# Side-chain changes in an antibody Fv against an anti-sigma factor

The target, an anti-sigma factor from Actinomycetes (possibly one domain of it): MRIDQCRDVVELATAYLEDALPPEEARAVEAHLAGCPGCTTYVDQMRRTVRELGSLEDDPLPAEVRTALLEALRDRRRTT

The starting antibody Fv: VH: QVQLQESGPGLVKPSETLSLTCSVSGGSDGYYIITWIRQPPGKGLEWVGYIDSSGDTDYNPSLKSRITISVAPSKNHFSLELTSMTAADTAVYYCARSEVEDGILRVYWGQGTLVTVSS VL: DIVMTQSPVSLPVTPGEPASISCNSSQSVRLTKRVNRLDWYLQKPGQSPKLMIYLASRRAFGVPDRFSGSGSGTDFTLKISRVEAEDVGVYYCMQTLHLPRTFGPGTRVDIK

Predicted structure:
């Protein structure tokens, strides 16, 4: 798998944040983040949003809910 | 193979506008950024701002009202304009290109050009 | 602005000996569990800076494996396992998570 474009990172960001990518793909995403401020901001926004929602409740977000939230943020990024 | 070179006036009068050009040859077809960094003589490094391969910019807030970074249509010349120059702006100005190739971050620097602000 | 600090300010070294440089940020530069946006640059005398380490621990292209980086969050270290004469210069850390991007003040490495 090669990560050559910002859209590749947008497609993979949810799985990356869930630790669901194979190690080589995760490392490729991370390398792209090193060179791309826009993708870094995107990933940081996704991470912060999920963290803030989890910390506002007595219980952590269920895994299924967290995944759905990350997918929704990705879909919104694509349309904007 | 990637080469960067800064060019512009070495001397600028107070209150005038500095214009520098970064000439870039080589580089990958993918995403990149061109960053301007300056270093006052004998001092450390200060990030000025960048422009990316899509034309998006971000600037140091301390300079934002005075700075413009732009790209020529050919995409091989990048400009820095800094208005209202003062002695505090005397520095070596560098441009640098960052890109990821084969999963590795690469950063290429120009030689730097000294700009002196003097009456 | 995120303030970066480095220690020591000056580090005289004997060739063949190890060296260690610390960098601290006033706020976390951690992006994800595995990604800290902290880079190390070397500026040799009379030269432009050159990238040595990115993302806290990854060696840049052509950088010898005697250089290693570590740390997370706010505290980072650059280590040289066996210093060579060509390693002389000023080492800067730089954070690239927060706007503006900021450099540390530098650590001067010189031969004793």
């Amino acid at each position: 798998m090669r990560i050559d474009q910002c859209r590749d990172v947008v497609e993979l960001a949810t799985a990356y944040l869930e630790d669901a990518l194979p190690p080589e793909e995760a490392r490729a995403v991370e390398a792209h983040l090193a060179g791309c401020p826009g993708c870094t901001t995107y990933v940081d926004q996704m991470r912060r949003t999920v963290r803030e929602l989890g910390s506002l409740e007595d219980d952590p977000l269920p895994a299924e809910v967290r995944t759905a939230l990350l997918e929704a943020l990705r879909d919104r990024r694509r349309t904007t | 193979q990637v080469q960067l070179q800064e060019s512009g006036p070495g001397l600028v009068k107070p209150s005038e506008t500095l214009s520098l050009t970064c000439s870039v040859s080589g580089g990958s077809d993918g995403y990149y950024i061109i960053t301007w960094i300056r270093q006052p003589p004998g001092k450390g490094l200060e990030w000025v701002g960048y422009i990316d391969s899509s034309g998006d910019t971000d600037y140091n807030p301390s300079l934002k009202s005075r700075i413009t970074i732009s790209v020529a249509p050919s995409k091989n010349h990048f400009s820095l304009e800094l208005t209202s120059m003062t002695a505090a702006d005397t520095a070596v100005y560098y441009c640098a290109r960052s890109e990821v190739e084969d999963g590795i971050l690469r950063v290429y620097w120009g030689q730097g050009t000294l700009v002196t602000v003097s009456s | 602005d995120i303030v970066m600090t480095q220690s020591p300010v000056s580090l005289p070294v004997t060739p063949g000996e190890p060296a260690s440089i610390s960098c601290n940020s006033s706020q976390s530069v951690r992006l994800t569990k595995r990604v800290n946006r902290l880079d190390w640059y070397l500026q040799k005398p009379g030269q432009s800076p050159k990238l040595m380490i990115y993302l806290a621990s990854r060696r840049a292209f052509g950088v010898p494996d005697r250089f290693s980086g570590s740390g997370s969050g706010t505290d980072f270290t650059l280590k040289i396992s066996r210093v060579e004469a060509e390693d002389v210069g000023v080492y800067y850390c730089m954070q690239t998570l927060h706007l503006p991007r900021t450099f540390g003040p530098g650590t001067r490495v010189d031969i004793k």

Binder residues carry H: or L: for the heavy or light chain, and target residues have no prefix. Numbering is sequential along each chain and follows no antibody scheme.

The site was mostly helical. In the starting model, the heavy chain covered a largely nonpolar patch around Ala31, Ala34, Gly35, Cys36 and Pro37. The light chain shared Ala34 and, mainly through CDR-L1, reached a more polar surface that included Tyr16, Asp19, Glu30, Thr40, Asp44 and Arg47.

All structures and outcomes here were computed, not measured, with effects on binding inferred from how the modelled interfaces scored. Each variant was compared with its parent, the best design up to that point.

## Variant 1: L:Leu97→Arg

L:Leu97→Arg was predicted to be tolerated, with no clear gain. The CDR-L3 leucine had only grazed Thr40 and Asp44. Arginine formed a salt bridge with Asp44 but brought its positive charge near Arg47 and Arg48, while L:Leu31 lost its packing against Val43. Attraction and repulsion may have cancelled, and the starting design remained the parent.

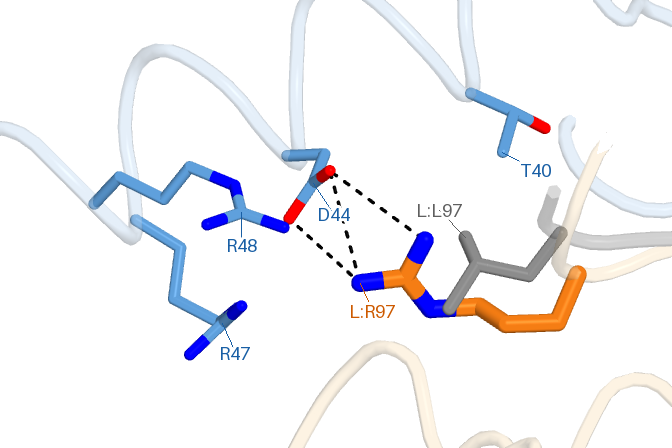
L:Leu97→Arg near Thr40, Asp44, Arg47 and Arg48, with the old side chain gray, the new one orange and target residues blue. Each close-up shows one of several predicted models, with close polar atoms joined by dashes; the text counts only contacts that most of the models share.

## Variant 2: L:Arg101→Gln

Predicted affinity hardly moved with L:Arg101→Gln. Both side chains at this CDR-L3 position merely brushed Pro37, so removing the charge broke no salt bridge to the target. H:Tyr31 also stopped packing against Pro37, at no evident cost. The mutation was not kept.

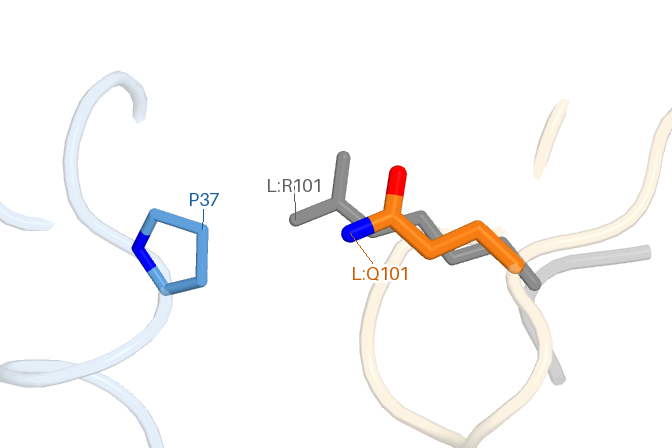
L:Arg101→Gln beside the target's Pro37.

## Variant 3: L:Val35→Ile

L:Val35→Ile came out level with the parent in the prediction. This CDR-L1 residue rested against Glu30 before and after the change. Isoleucine retains valine's branched shape and adds one carbon, which apparently fitted but found no new partner. Valine stayed.

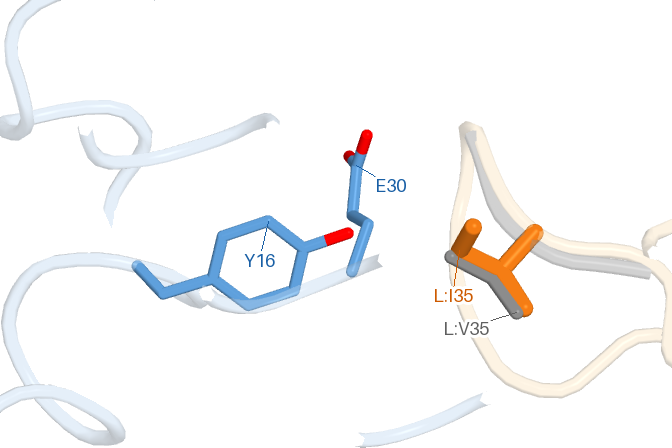
L:Val35→Ile with Tyr16 and Glu30 of the target.

## Variant 4: H:Leu105→Ile

H:Leu105→Ile was predicted to be severely damaging and was discarded. Both isomers packed against Ala34 from CDR-H3, so the contacts did not explain the loss. Isoleucine branches closer to the backbone than leucine, which might have altered the loop's shape or its fit against the small alanine.

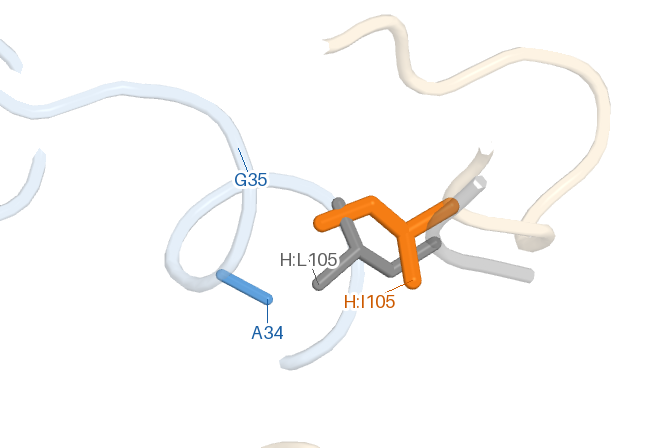
H:Leu105→Ile next to Ala34 and Gly35.

## Variant 5: L:Arg30→Lys

L:Arg30→Lys was expected neither to help nor to hurt. The arginine, in CDR-L1, had made only a glancing contact with Arg47, and lysine had no consistent contact with the target at all. Exchanging one flexible, positive side chain for another at the rim seemed to matter little, and the parent was unchanged.

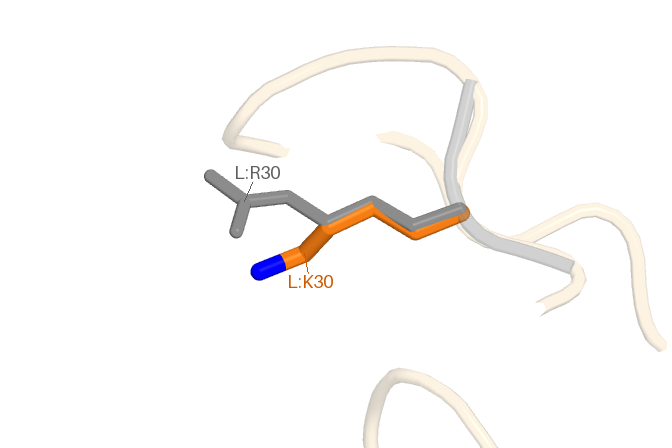
L:Arg30→Lys, with no target residue near enough to be drawn.

## Variant 6: H:Tyr50→Met

Predicted affinity decreased sharply with H:Tyr50→Met, which was rejected. The CDR-H2 tyrosine had packed against Pro37, and methionine did so too, leaving no lost contact to blame. Aromatic rings stack well on proline, however, and a flexible thioether chain may have been a poor substitute for that flat face.

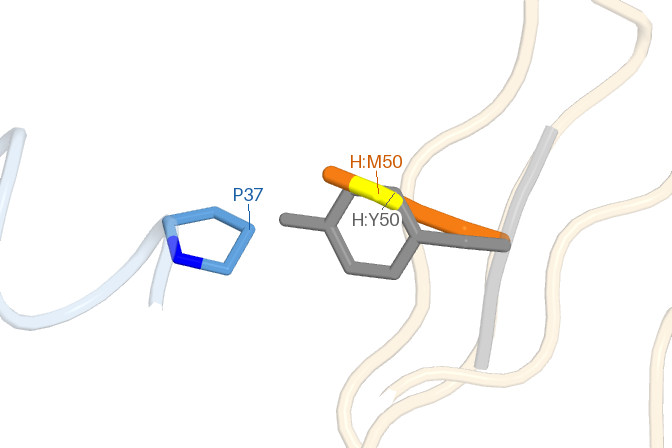
H:Tyr50→Met against Pro37.

## Variant 7: L:Arg30→Gln

The prediction treated L:Arg30→Gln as neutral. Glutamine skimmed Arg47 much as arginine had. Taking a positive charge away from a positive neighbor might seem useful, but the two were probably too loosely associated for it to count. Arginine was retained.

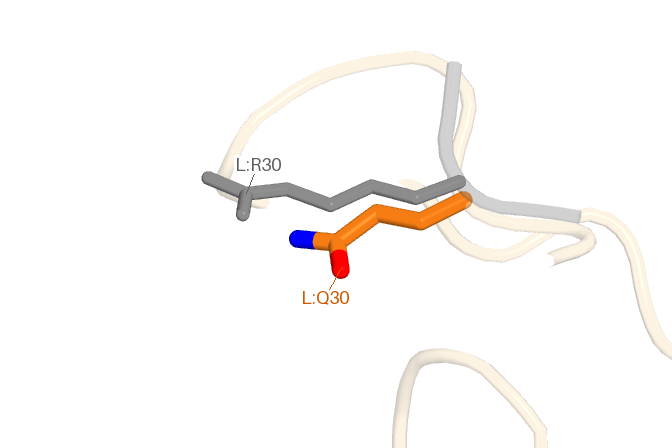
L:Arg30→Gln, with no target residue within drawing range.

## Variant 8: L:Arg30→His

L:Arg30→His came out far behind in the prediction and was dropped. Histidine made no lasting contact with the target, but neither had the tolerated lysine. The differences lay elsewhere: L:Arg37 lost its hydrogen bond to the Ala34 backbone, and L:Arg58 no longer packed against Arg27. A short, rigid ring may have disturbed CDR-L1 and the seating of the light chain in a way that the flexible side chains did not.

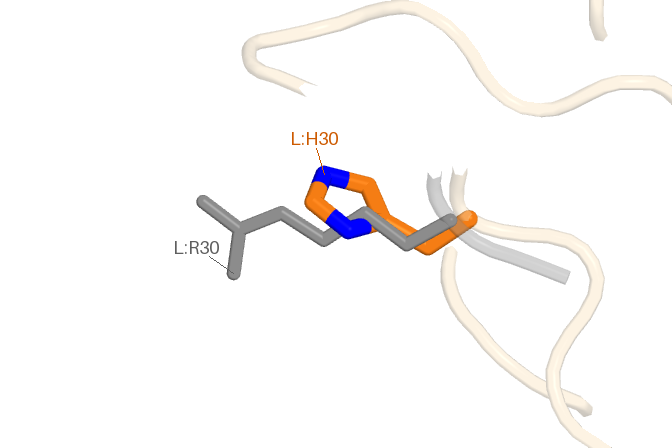
L:Arg30→His, with no target residue close enough to appear.

## Variant 9: L:Leu55→Ile

L:Leu55→Ile was tolerated in the prediction but offered no advantage, so leucine stayed. Either side chain packed against Ala34 from CDR-L2. The same exchange beside the same alanine had been very costly at H:Leu105, a reminder that how conservative a mutation is depends on its position.

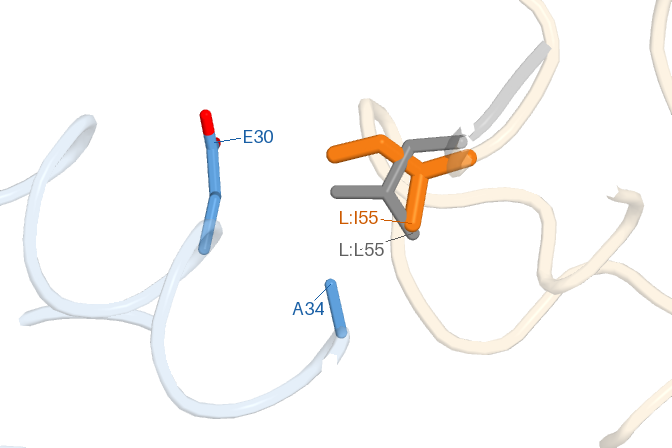
L:Leu55→Ile near Glu30 and Ala34.

## Variant 10: H:Ile33→Gly

H:Ile33→Gly was inferior by the score and was not carried forward. The CDR-H1 isoleucine had packed against Pro37, whereas glycine, with no side chain, held no regular contact. H:Tyr31 also lost its packing on Pro37, and H:Tyr50 gained a hydrogen bond to the Gly35 backbone. That bond apparently could not make up for the missing nonpolar cover over the proline.

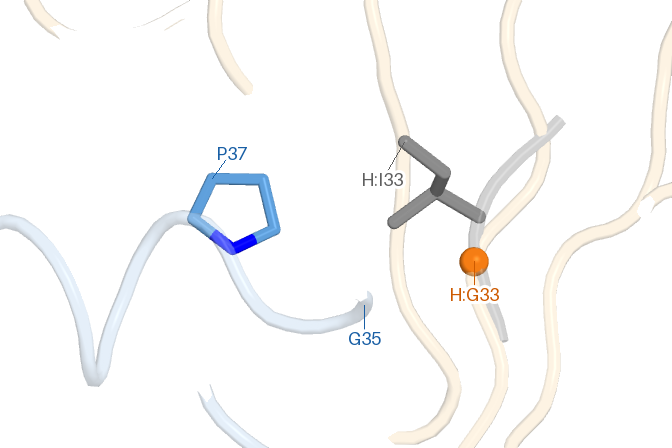
H:Ile33→Gly beside Gly35 and Pro37.

## Variant 11: H:Tyr50→Glu

H:Tyr50→Glu was expected to hurt binding badly. Where tyrosine had packed against Pro37, glutamate scarcely reached it. A carboxylate is poorly matched to a nonpolar ring, but uncharged methionine had also fared badly, so loss of the aromatic side chain was the likelier shared cause. Tyrosine remained.

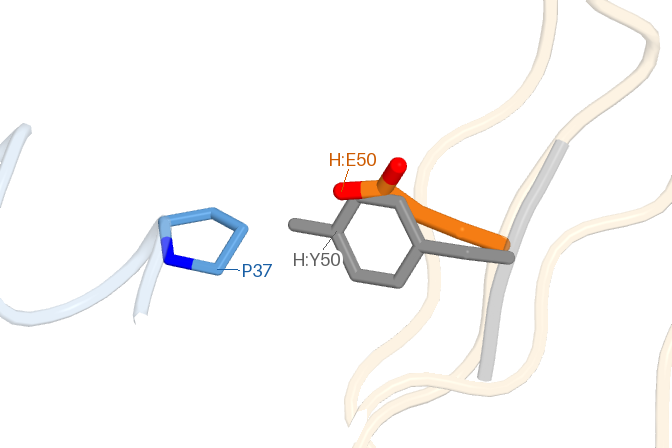
H:Tyr50→Glu facing Pro37.

## Variant 12: H:Ile33→Leu

H:Ile33→Leu was predicted to be advantageous, and this variant became the parent. Leucine packed against Pro37 just as isoleucine had, so no new contact accounted for the gain. Moving the branch one carbon outward may have given a closer fit. Together with the glycine result, this suggested that the position needed nonpolar bulk and was sensitive to its shape.

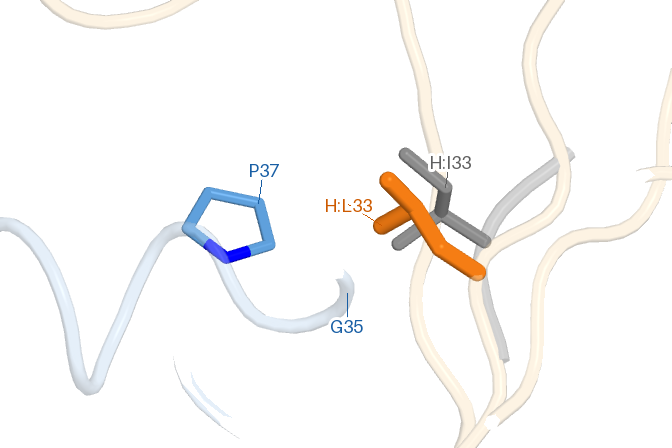
H:Ile33→Leu with Gly35 and Pro37 of the target.

## Variant 13: L:Tyr54→Val

With L:Tyr54→Val, predicted affinity decreased steeply, and the mutation was set aside. Although a framework residue, the tyrosine had packed directly against Ala34, and the shorter valine made only faint contact. L:Arg58 gained packing against Glu30 without rescuing the variant. The large ring was probably needed to span the distance to so small a target side chain.

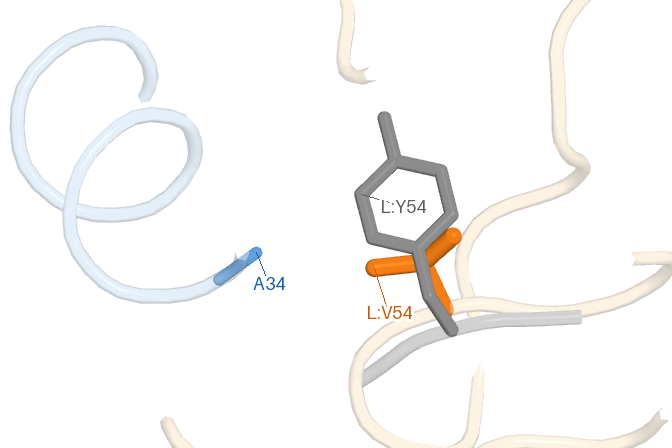
L:Tyr54→Val opposite Ala34.

## Variant 14: H:Tyr50→Met

H:Tyr50→Met, now on the parent carrying H:Leu33, again fell far behind in the prediction. As before, methionine took over tyrosine's packing against Pro37. The same result in two backgrounds strengthened the inference that touching the proline was not enough and that the ring itself mattered. Tyrosine was kept.

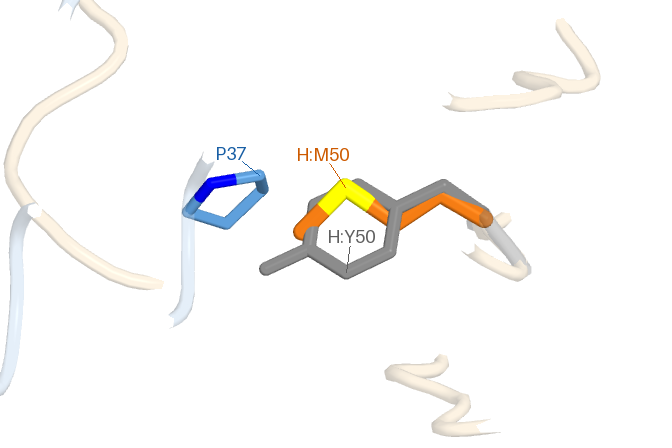
H:Tyr50→Met beside Pro37 in the H:Leu33 background.

## Variant 15: L:Arg37→Lys

L:Arg37→Lys was superior by the score and joined H:Leu33 in the new parent. The CDR-L1 arginine had hydrogen-bonded to Thr40 and to the backbones of Leu33 and Ala34, and had packed against Ala34 and Thr40. Lysine kept the Leu33 bond and both interactions with Thr40 but gave up those with Ala34.

The contacts alone would not have suggested a gain. Lysine's compact amino group can still donate to a backbone carbonyl and a hydroxyl, and it may have fitted between them with less strain than the broad guanidinium group.

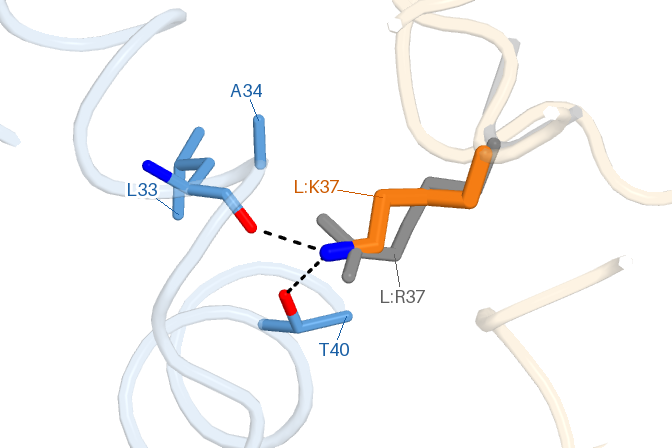
L:Arg37→Lys among Leu33, Ala34 and Thr40.

## Variant 16: H:Val100→Thr

H:Val100→Thr left predicted affinity essentially unchanged. In CDR-H3, valine had packed against Ala31, while the similarly shaped threonine hydrogen-bonded to that residue's backbone instead. A hydroxyl must shed water to make such a bond, so the trade was plausibly an even one. The parent kept its valine.

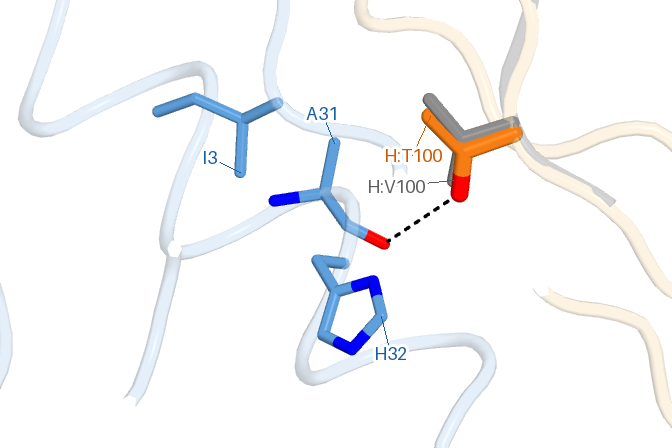
H:Val100→Thr near Ile3, Ala31 and His32.

## Variant 17: L:Leu97→Arg

On the parent carrying H:Leu33 and L:Lys37, L:Leu97→Arg was once more predicted to make little difference. Leucine had lightly touched Thr40. Arginine again paired with Asp44 while approaching Arg47 and Arg48, and this time L:Lys37 lost its packing against Thr40. The salt bridge seemed to be offset by its surroundings, and the mutation was not adopted.

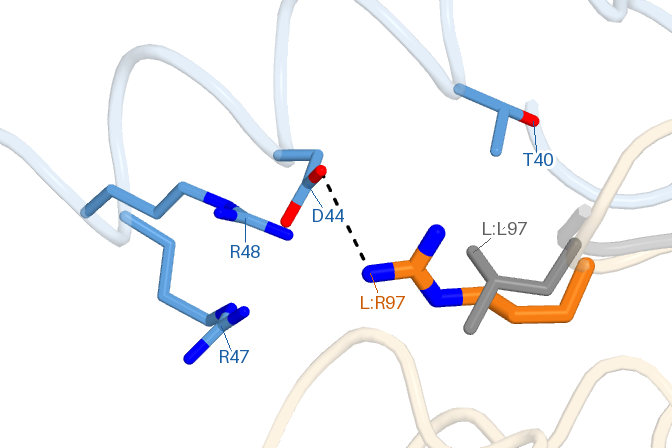
L:Leu97→Arg with Thr40, Asp44, Arg47 and Arg48 in the H:Leu33 + L:Lys37 background.

## The final design

The best design overall was variant 15, carrying H:Ile33→Leu + L:Arg37→Lys. It came out far ahead of the start in the prediction, and its interface was modelled with confidence.

Its sequences: VH: QVQLQESGPGLVKPSETLSLTCSVSGGSDGYYLITWIRQPPGKGLEWVGYIDSSGDTDYNPSLKSRITISVAPSKNHFSLELTSMTAADTAVYYCARSEVEDGILRVYWGQGTLVTVSS VL: DIVMTQSPVSLPVTPGEPASISCNSSQSVRLTKRVNKLDWYLQKPGQSPKLMIYLASRRAFGVPDRFSGSGSGTDFTLKISRVEAEDVGVYYCMQTLHLPRTFGPGTRVDIK

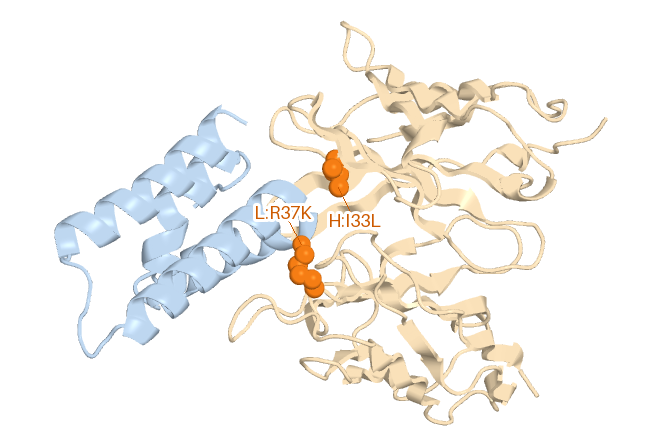
The whole final complex, with the target pale blue, the binder pale orange and the side chains that differ from the start as orange spheres.

## What this target asked of a binder

The predictions favored well-shaped, largely nonpolar side chains around the target's Pro37 and Ala34. Pro37 was best served by the aromatic H:Tyr50 together with leucine at H:33. Ala34 called for the long reach of L:Tyr54 and for leucine rather than isoleucine at H:105, while L:55 accepted either isomer. Nearby, lysine was preferred to arginine at L:37 as the hydrogen-bond donor to Thr40 and the Leu33 backbone.

In the final model, L:Lys33 and L:Arg34 formed salt bridges with Asp19, and L:Arg34 and L:Arg58 did so with Glu30. L:Thr32 hydrogen-bonded to Tyr16, L:Leu31 lay against Leu33, Thr40, Val43 and Asp44, and H:Tyr31 packed against Cys6, His32 and Cys36. These binder positions were never varied, so their importance was suggested by the structure alone.

There was some latitude at L:35, L:97, L:101 and H:100, and L:30 accepted flexible polar side chains, but none of these changes brought a predicted gain, even with a new salt bridge or hydrogen bond. The predictions argued against replacing the tyrosine at H:50 or L:54, stripping the side chain from H:33, and placing isoleucine at H:105 or histidine at L:30.